# Editing a minibinder against an AsnC/Lrp ligand-binding domain

The starting design is a 65-residue minibinder that lays one strand and three helices against its target, an AsnC/Lrp transcription regulator ligand-binding domain-containing protein from the TACK group.

Target sequence: MRGGRVKPLREIVAFVSISIMPRSYYPEVLKRIKEIEEVEEIYGVTGEYDLLLRIKVNDMKTFSERLGLISSLRGVSKTYTMLVVDAIKERP

Starting binder: DDDTLPAMALQNDPGKSELEVRVRVYRAFLKALRTAPRLRRRFTPEEIEEARQDFAEVLRKYRAQ

This is the structural model for those sequences.
Amino acid sequence: MRGGRVKPLREIVAFVSISIMPRSYYPEVLKRIKEIEEVEEIYGVTGEYDLLLRIKVNDMKTFSERLGLISSLRGVSKTYTMLVVDAIKERP
Amino acid sequence: DDDTLPAMALQNDPGKSELEVRVRVYRAFLKALRTAPRLRRRFTPEEIEEARQDFAEVLRKYRAQ
């Protein structure tokens, strides 16, 4: 039997800052981002960006696809992505 | 060694296609693996090779546009 073996999952965690322009797109962008399963947390932030997302995926292909999707949403002006390399301090 | 700052810092400007964004993501990731040993150690050689193959495919599609 040729059974597909599931490769060990490797968790990729990233933070994505998003600017939205013009502001009229904010509700639709937020709605669309809420629909993305891999977006675990969404924060409204001050400064140059409007939203900060915490994204968790199991592989680079999914990661690239979700970033492509988010960056291409109408109203998303800029994104800034930071990949987590080390979880130095975590709370239960 | 700048492990407490983003190992992959990627900024996308307005108007980029999904495919272009994916090319940039892969490029930034592979660069981060070369420059951040703590990040490199989190991935198996198999996972890194898969990422290289995926990048090559995405890059070919992007260049064919």

The binder's strand runs alongside a target strand, with a backbone hydrogen bond from binder L10 to target T81. Its first helix, from E18 to F29, covers the target helix bearing M60, S64 and G68. Farther along, binder L39 and R42 meet target V85, while F43 rests on target I12.

All structures and binding outcomes here come from computation, not experiment. Edits are always to the binder, and each mutant is compared with the running best, initially the starting design.

## R42F

R42F leaves predicted affinity about the same. The arginine packs against target V85 and hydrogen-bonds to its backbone. Phenylalanine gives up that bond but keeps the packing, and adds contact and a backbone hydrogen bond with target R10. The trade appears even, and the edit is not kept.

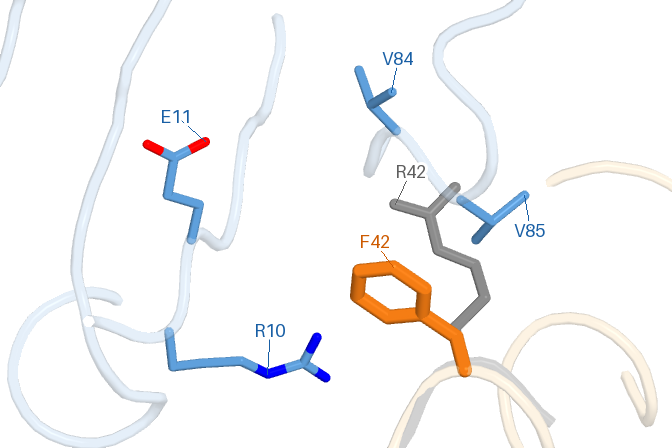
R42F near target R10, E11, V84 and V85, with the old side chain gray, the new one orange and target residues blue. Here and below, any dashes link polar atoms that lie close in one sampled model; the text goes by what most predictions agree on, which may be fewer bonds.

## E18Q

With E18Q, the score is essentially level. Glutamine, a neutral counterpart of glutamate, lies against the same target G68 and L69 and adds a hydrogen bond to S72. Neither the charge nor the new bond seems to matter much, so E18 stays.

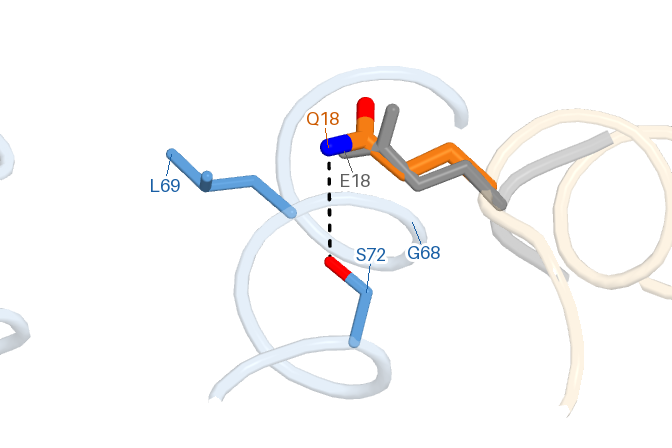
E18Q beside target G68, L69 and S72.

## P6L and R22W

P6L with R22W sharply decreases predicted affinity. Binder P6 only grazes target M82 and L83, whereas R22 hydrogen-bonds to target S64 and lies along E65. The mutant cannot be placed reliably, so there are no new contacts to interpret. Tryptophan may suit this polar patch poorly, but either edit could be responsible.

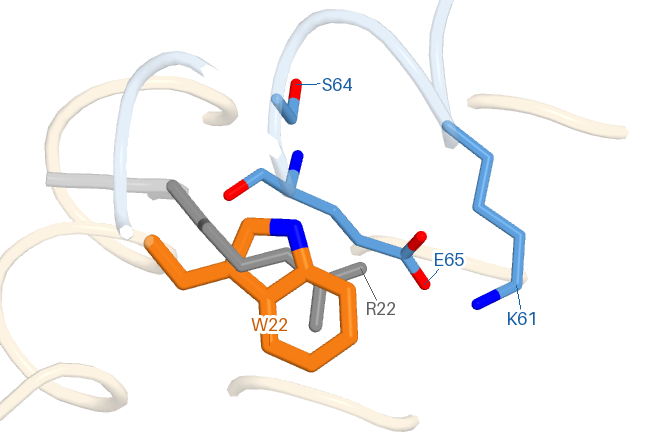
R22W with target K61, S64 and E65.

## Q11S and R22H

The Q11S and R22H mutant is far inferior by the score. Serine is short and scarcely reaches target K78, which glutamine packs against. Histidine stays on target S64 and E65, hydrogen-bonding to the S64 backbone, but binder E18 loses target G68 and binder V21 loses target S71. Both strand and helix may be less well seated.

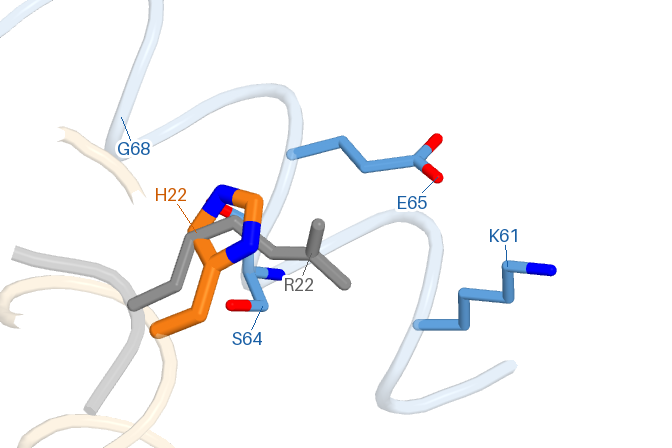
R22H among target K61, S64, E65 and G68.

## D3Y and F29T

Predicted affinity decreases with D3Y and F29T. Binder position 3 has no lasting target contact either way. The F29 ring covers hydrophobic target M60 and L83, while the smaller threonine only brushes M60 and F63. Binder L33 and F43 pick up M60, but R22 loses target S64. Removing the ring is the likelier cause, though it is not tested alone.

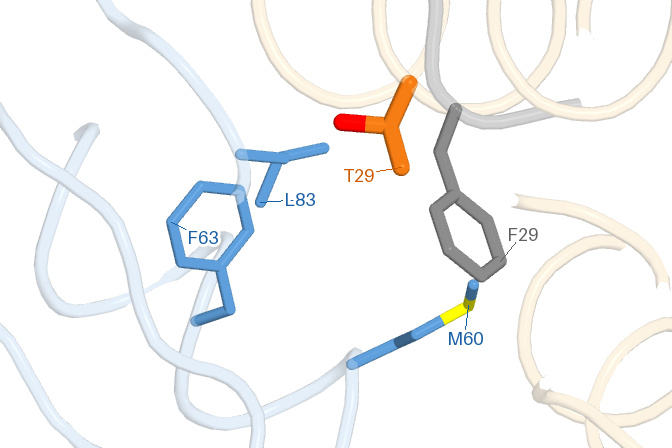
F29T near target M60, F63 and L83.

## L10Q, N12V and L39M

Combining L10Q, N12V and L39M gives a mutant that is inferior by the score. Position 10 loses its backbone bond to target T81, and valine at 12 is as marginal a contact as asparagine. Methionine at 39 keeps target V85 but not L83, and binder M8 leaves target F63 and L83. The pattern suggests a loosened binder strand.

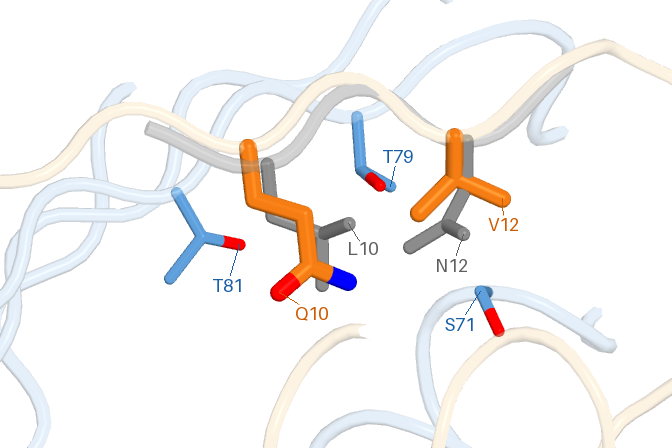
L10Q and N12V alongside target S71, T79 and T81.

## V25A

V25A makes no real difference to predicted affinity. Valine packs against target F63, S64 and L67, while alanine makes only glancing contacts. Losing hydrophobic packing usually has a cost, and the contacts do not explain this tolerance. The starting design remains the running best.

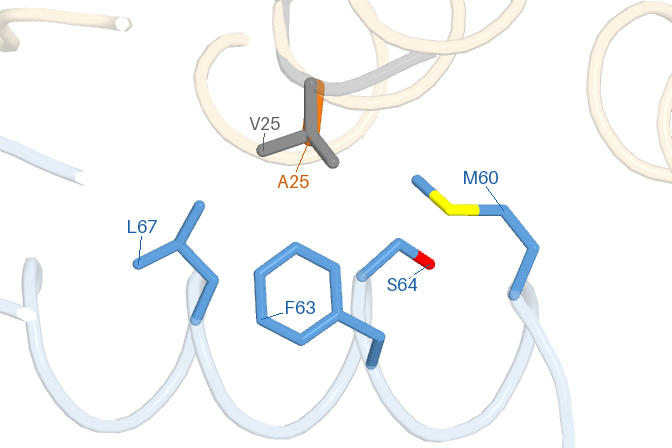
V25A facing target M60, F63, S64 and L67.

## P14G

P14G increases predicted affinity. Proline, just past the binder's strand, merely rests against target S77, whereas glycine forms a backbone-to-backbone hydrogen bond with it. Glycine has the amide hydrogen that proline lacks, along with more freedom to bend, and probably lets the strand pairing extend. This mutant becomes the running best, and its binder M8 and N12 also make backbone bonds, to target L83 and T79 respectively.

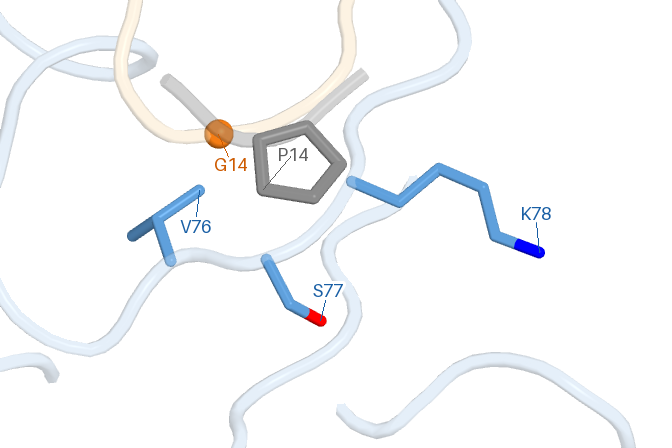
P14G next to target V76, S77 and K78.

## P6H and E47F

P6H plus E47F scores about even with the running best. Histidine gives up the proline's packing on target M82. Phenylalanine replaces a salt bridge to target R10 with packing against I12, D59 and M60. New nonpolar contact may offset the losses, and neither edit is carried forward.

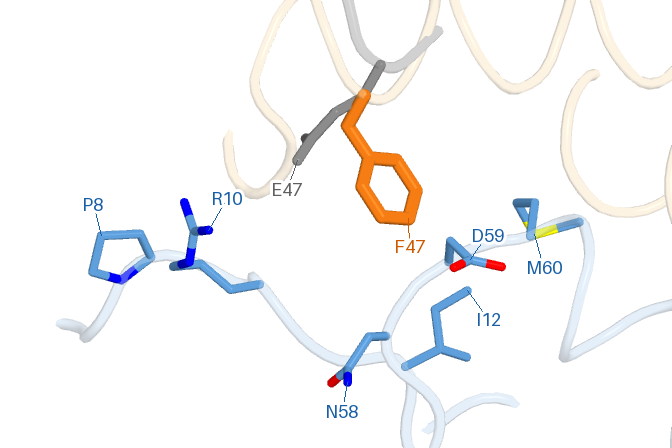
E47F among target P8, R10, I12, D59 and M60.

## M8Q, R22E and F43Y

M8Q, R22E and F43Y together bring a large decrease in predicted affinity. Polar glutamine loses both the methionine's packing and its backbone bond with target L83. Glutamate drops the hydrogen bond to target S64 and puts negative charge beside E65. Tyrosine keeps target R10 but leaves I12. Any of these could contribute.

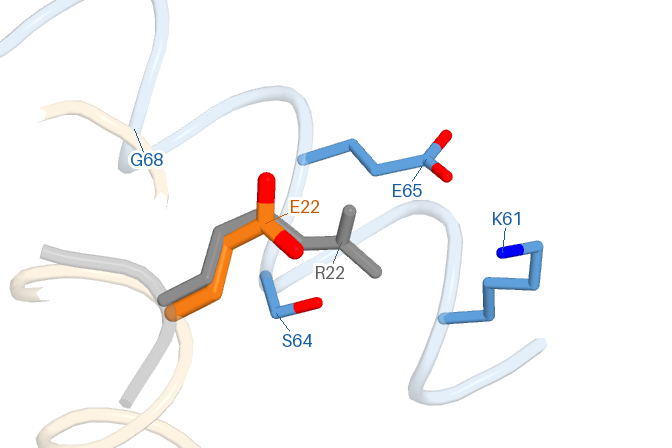
R22E near target K61, S64, E65 and G68.

## M8F and N12P

By the score, M8F with N12P is far inferior. Phenylalanine still packs against target L83, but its backbone bond shifts to T81. Proline cannot donate a backbone hydrogen bond, and position 12 loses its link to target T79. Binder L10 and G14 lose their backbone bonds too. Proline disrupting the strand pairing is a plausible explanation.

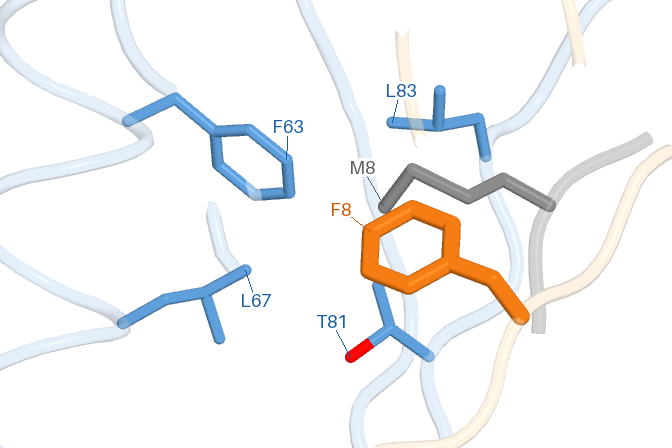
M8F with target F63, L67, T81 and L83.

## R22Q

Predicted affinity holds steady with R22Q. Glutamine keeps the packing along target S64 and E65 but loses the S64 hydrogen bond. Neither that bond nor the positive charge appears essential, and the running best is unchanged.

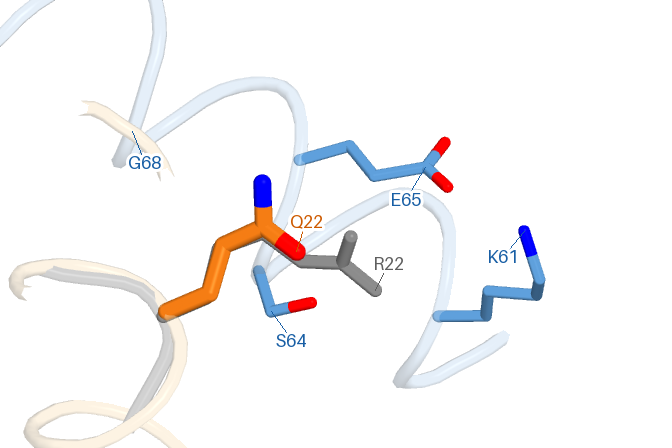
R22Q beside target K61, S64, E65 and G68.

## Q11L and A51Q

Q11L paired with A51Q decreases predicted affinity steeply. Leucine keeps target K78 and adds Y80, while glutamine at 51 packs against target M60, which alanine hardly reaches. Binder R22 gains a salt bridge to target E65, and F43 loses target I12. These changes, mostly gains, do not account for so large a drop.

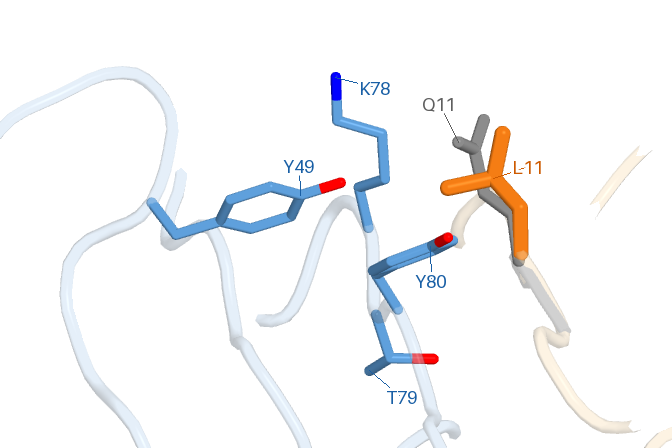
Q11L near target Y49, K78, T79 and Y80.

## L10Y, E18R and L39N

The mutant carrying L10Y, E18R and L39N is much inferior by the score. Tyrosine preserves the backbone bond to target T81 and reaches L67, and arginine keeps target G68 and L69. Asparagine retains target V85 but loses L83. A polar group on that hydrophobic patch may be costly, as may extra bulk at 10, but the effects cannot be separated.

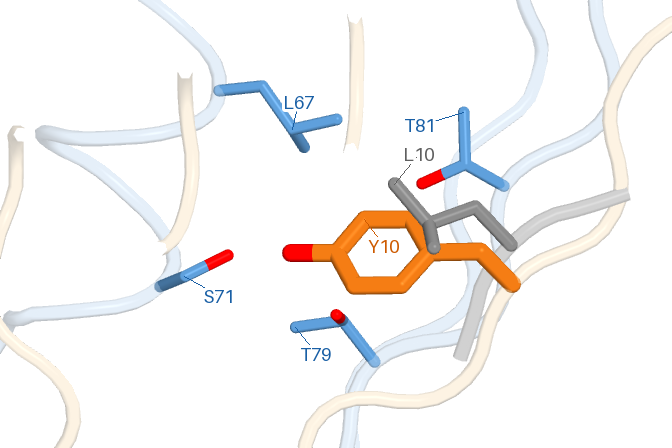
L10Y with target L67, S71, T79 and T81.

## D2P, M8F and R22Q

Predicted affinity increases with D2P, M8F and R22Q. Position 2 stays clear of the target, and glutamine again lies along target S64 and E65. Phenylalanine loses the backbone bond to target L83 but packs against both T81 and L83, while binder V21 gains target L67.

Since R22Q alone is neutral, the broad ring at 8 is a reasonable candidate for the gain, though unproven. The result also points toward N12P as the problem in the earlier M8F mutant. All three edits join P14G in the running best.

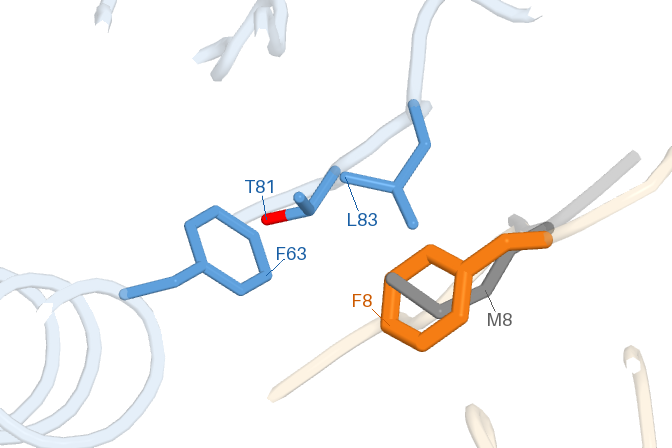
M8F beside target F63, T81 and L83.

## F29Y and R41S

F29Y with R41S is superior by the score. Tyrosine preserves the aromatic packing on target M60. Position 41 remains peripheral, but serine removes a positive charge near target R10. That might ease repulsion, although the nearly unchanged contacts do not reveal which edit helps. Both enter the running best.

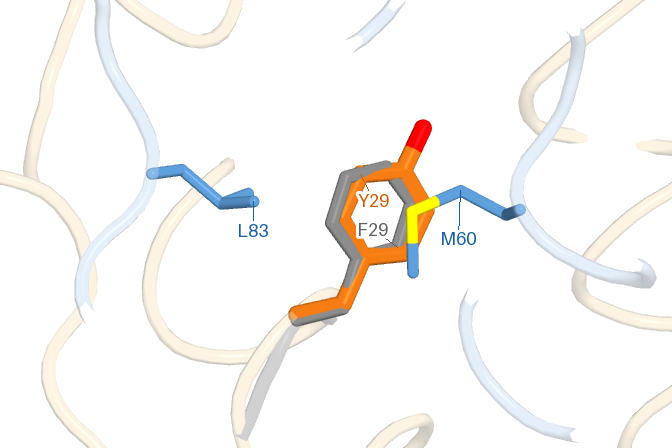
F29Y near target M60 and L83.

## L10R

On its own, L10R greatly decreases predicted affinity. Leucine's backbone bonds to target T81, whereas arginine holds no stable target contact, and neighboring binder Q11 loses target K78. Side chains can influence whether a backbone pairs, and a long, charged one probably fits badly near hydrophobic target L67. The edit is discarded.

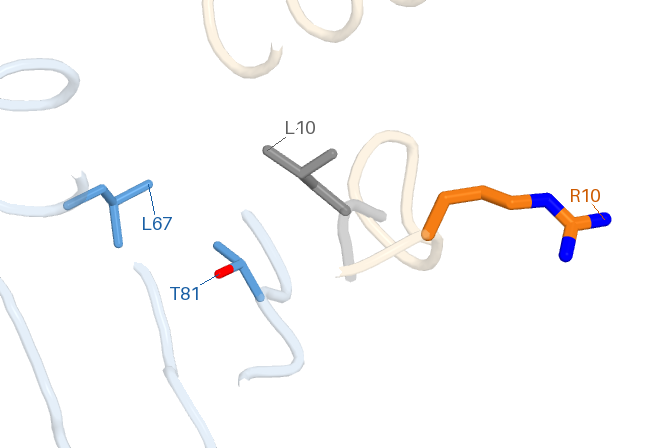
L10R with target L67 and T81.

## Y26H

Y26H proves far inferior by the score. Histidine keeps the tyrosine's packing on target S64 and even adds a hydrogen bond. Elsewhere, binder R38 loses its salt bridge to target D86, and binder T44 and E46 lose target L9 and V6. The larger ring may help hold the binder's helices in place, since the local contacts alone do not explain the loss.

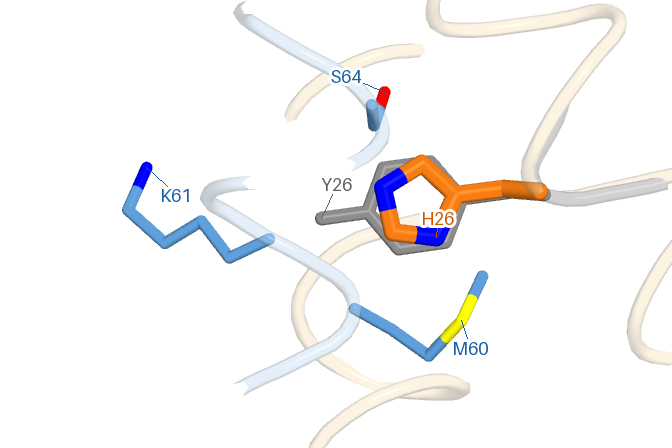
Y26H near target M60, K61 and S64.

## K16Y, E18T and E47Y

A large decrease in predicted affinity follows K16Y, E18T and E47Y. Position 16 still only skims target S72, and threonine at 18 keeps target G68 but loses L69. Tyrosine at 47 trades target P8 and L9 for D59 and M60. Binder G14 also loses its backbone bond to target S77, which may matter, though no single edit can be blamed.

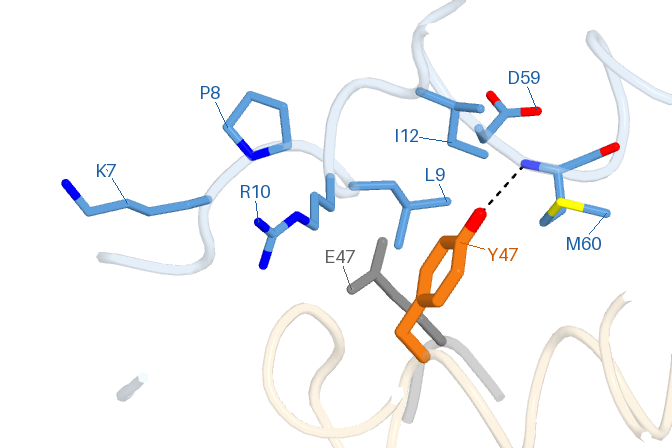
E47Y among target P8, L9, R10, I12, D59 and M60.

## The final design

The overall best carries D2P, M8F, P14G, R22Q, F29Y and R41S. It is far superior to the start by the score, and its interface is predicted with confidence.

Final binder: DPDTLPAFALQNDGGKSELEVQVRVYRAYLKALRTAPRLRSRFTPEEIEEARQDFAEVLRKYRAQ

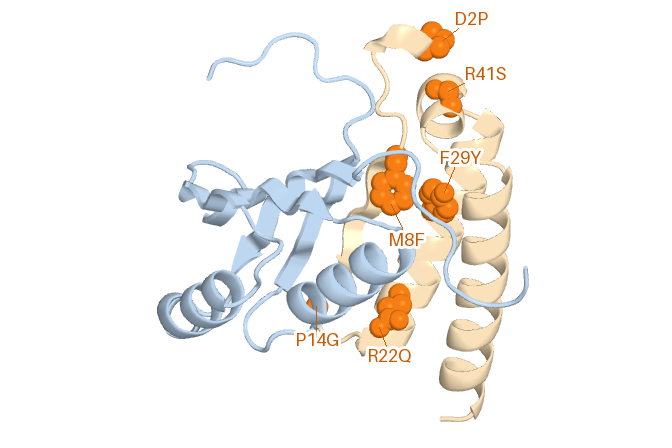
The final complex, with the target pale blue, the binder pale orange and side chains that differ from the start as orange spheres.

## What this target wants from a binder

The predictions favor continuous strand pairing, with binder positions 10, 12 and 14 bonded to the backbones of target T81, T79 and S77. Glycine at 14 is the one gain traced to a single edit. Leucine is preferred at 10, and phenylalanine at 8 suits target T81 and L83. Avoid arginine at 10 and proline at 14, and probably proline at 12.

Along the binder's first helix, the predictions favor tyrosine over histidine at 26, against target S64, and an aromatic ring at 29, over target M60. Glutamine or arginine serves at 22, while tryptophan, histidine and glutamate appear only in poorer combinations. Position 18 accepts glutamate or glutamine, and 25 tolerates alanine.

Beyond that helix, the best model keeps hydrophobic binder L39 and F43 on target V85 and I12. Salt bridges link binder R38 to target D86, and binder E50 and D54 to target R5, though their individual worth is untested. An added hydrogen bond or contact does not guarantee higher predicted affinity, so judge each edit by what happens across the whole interface.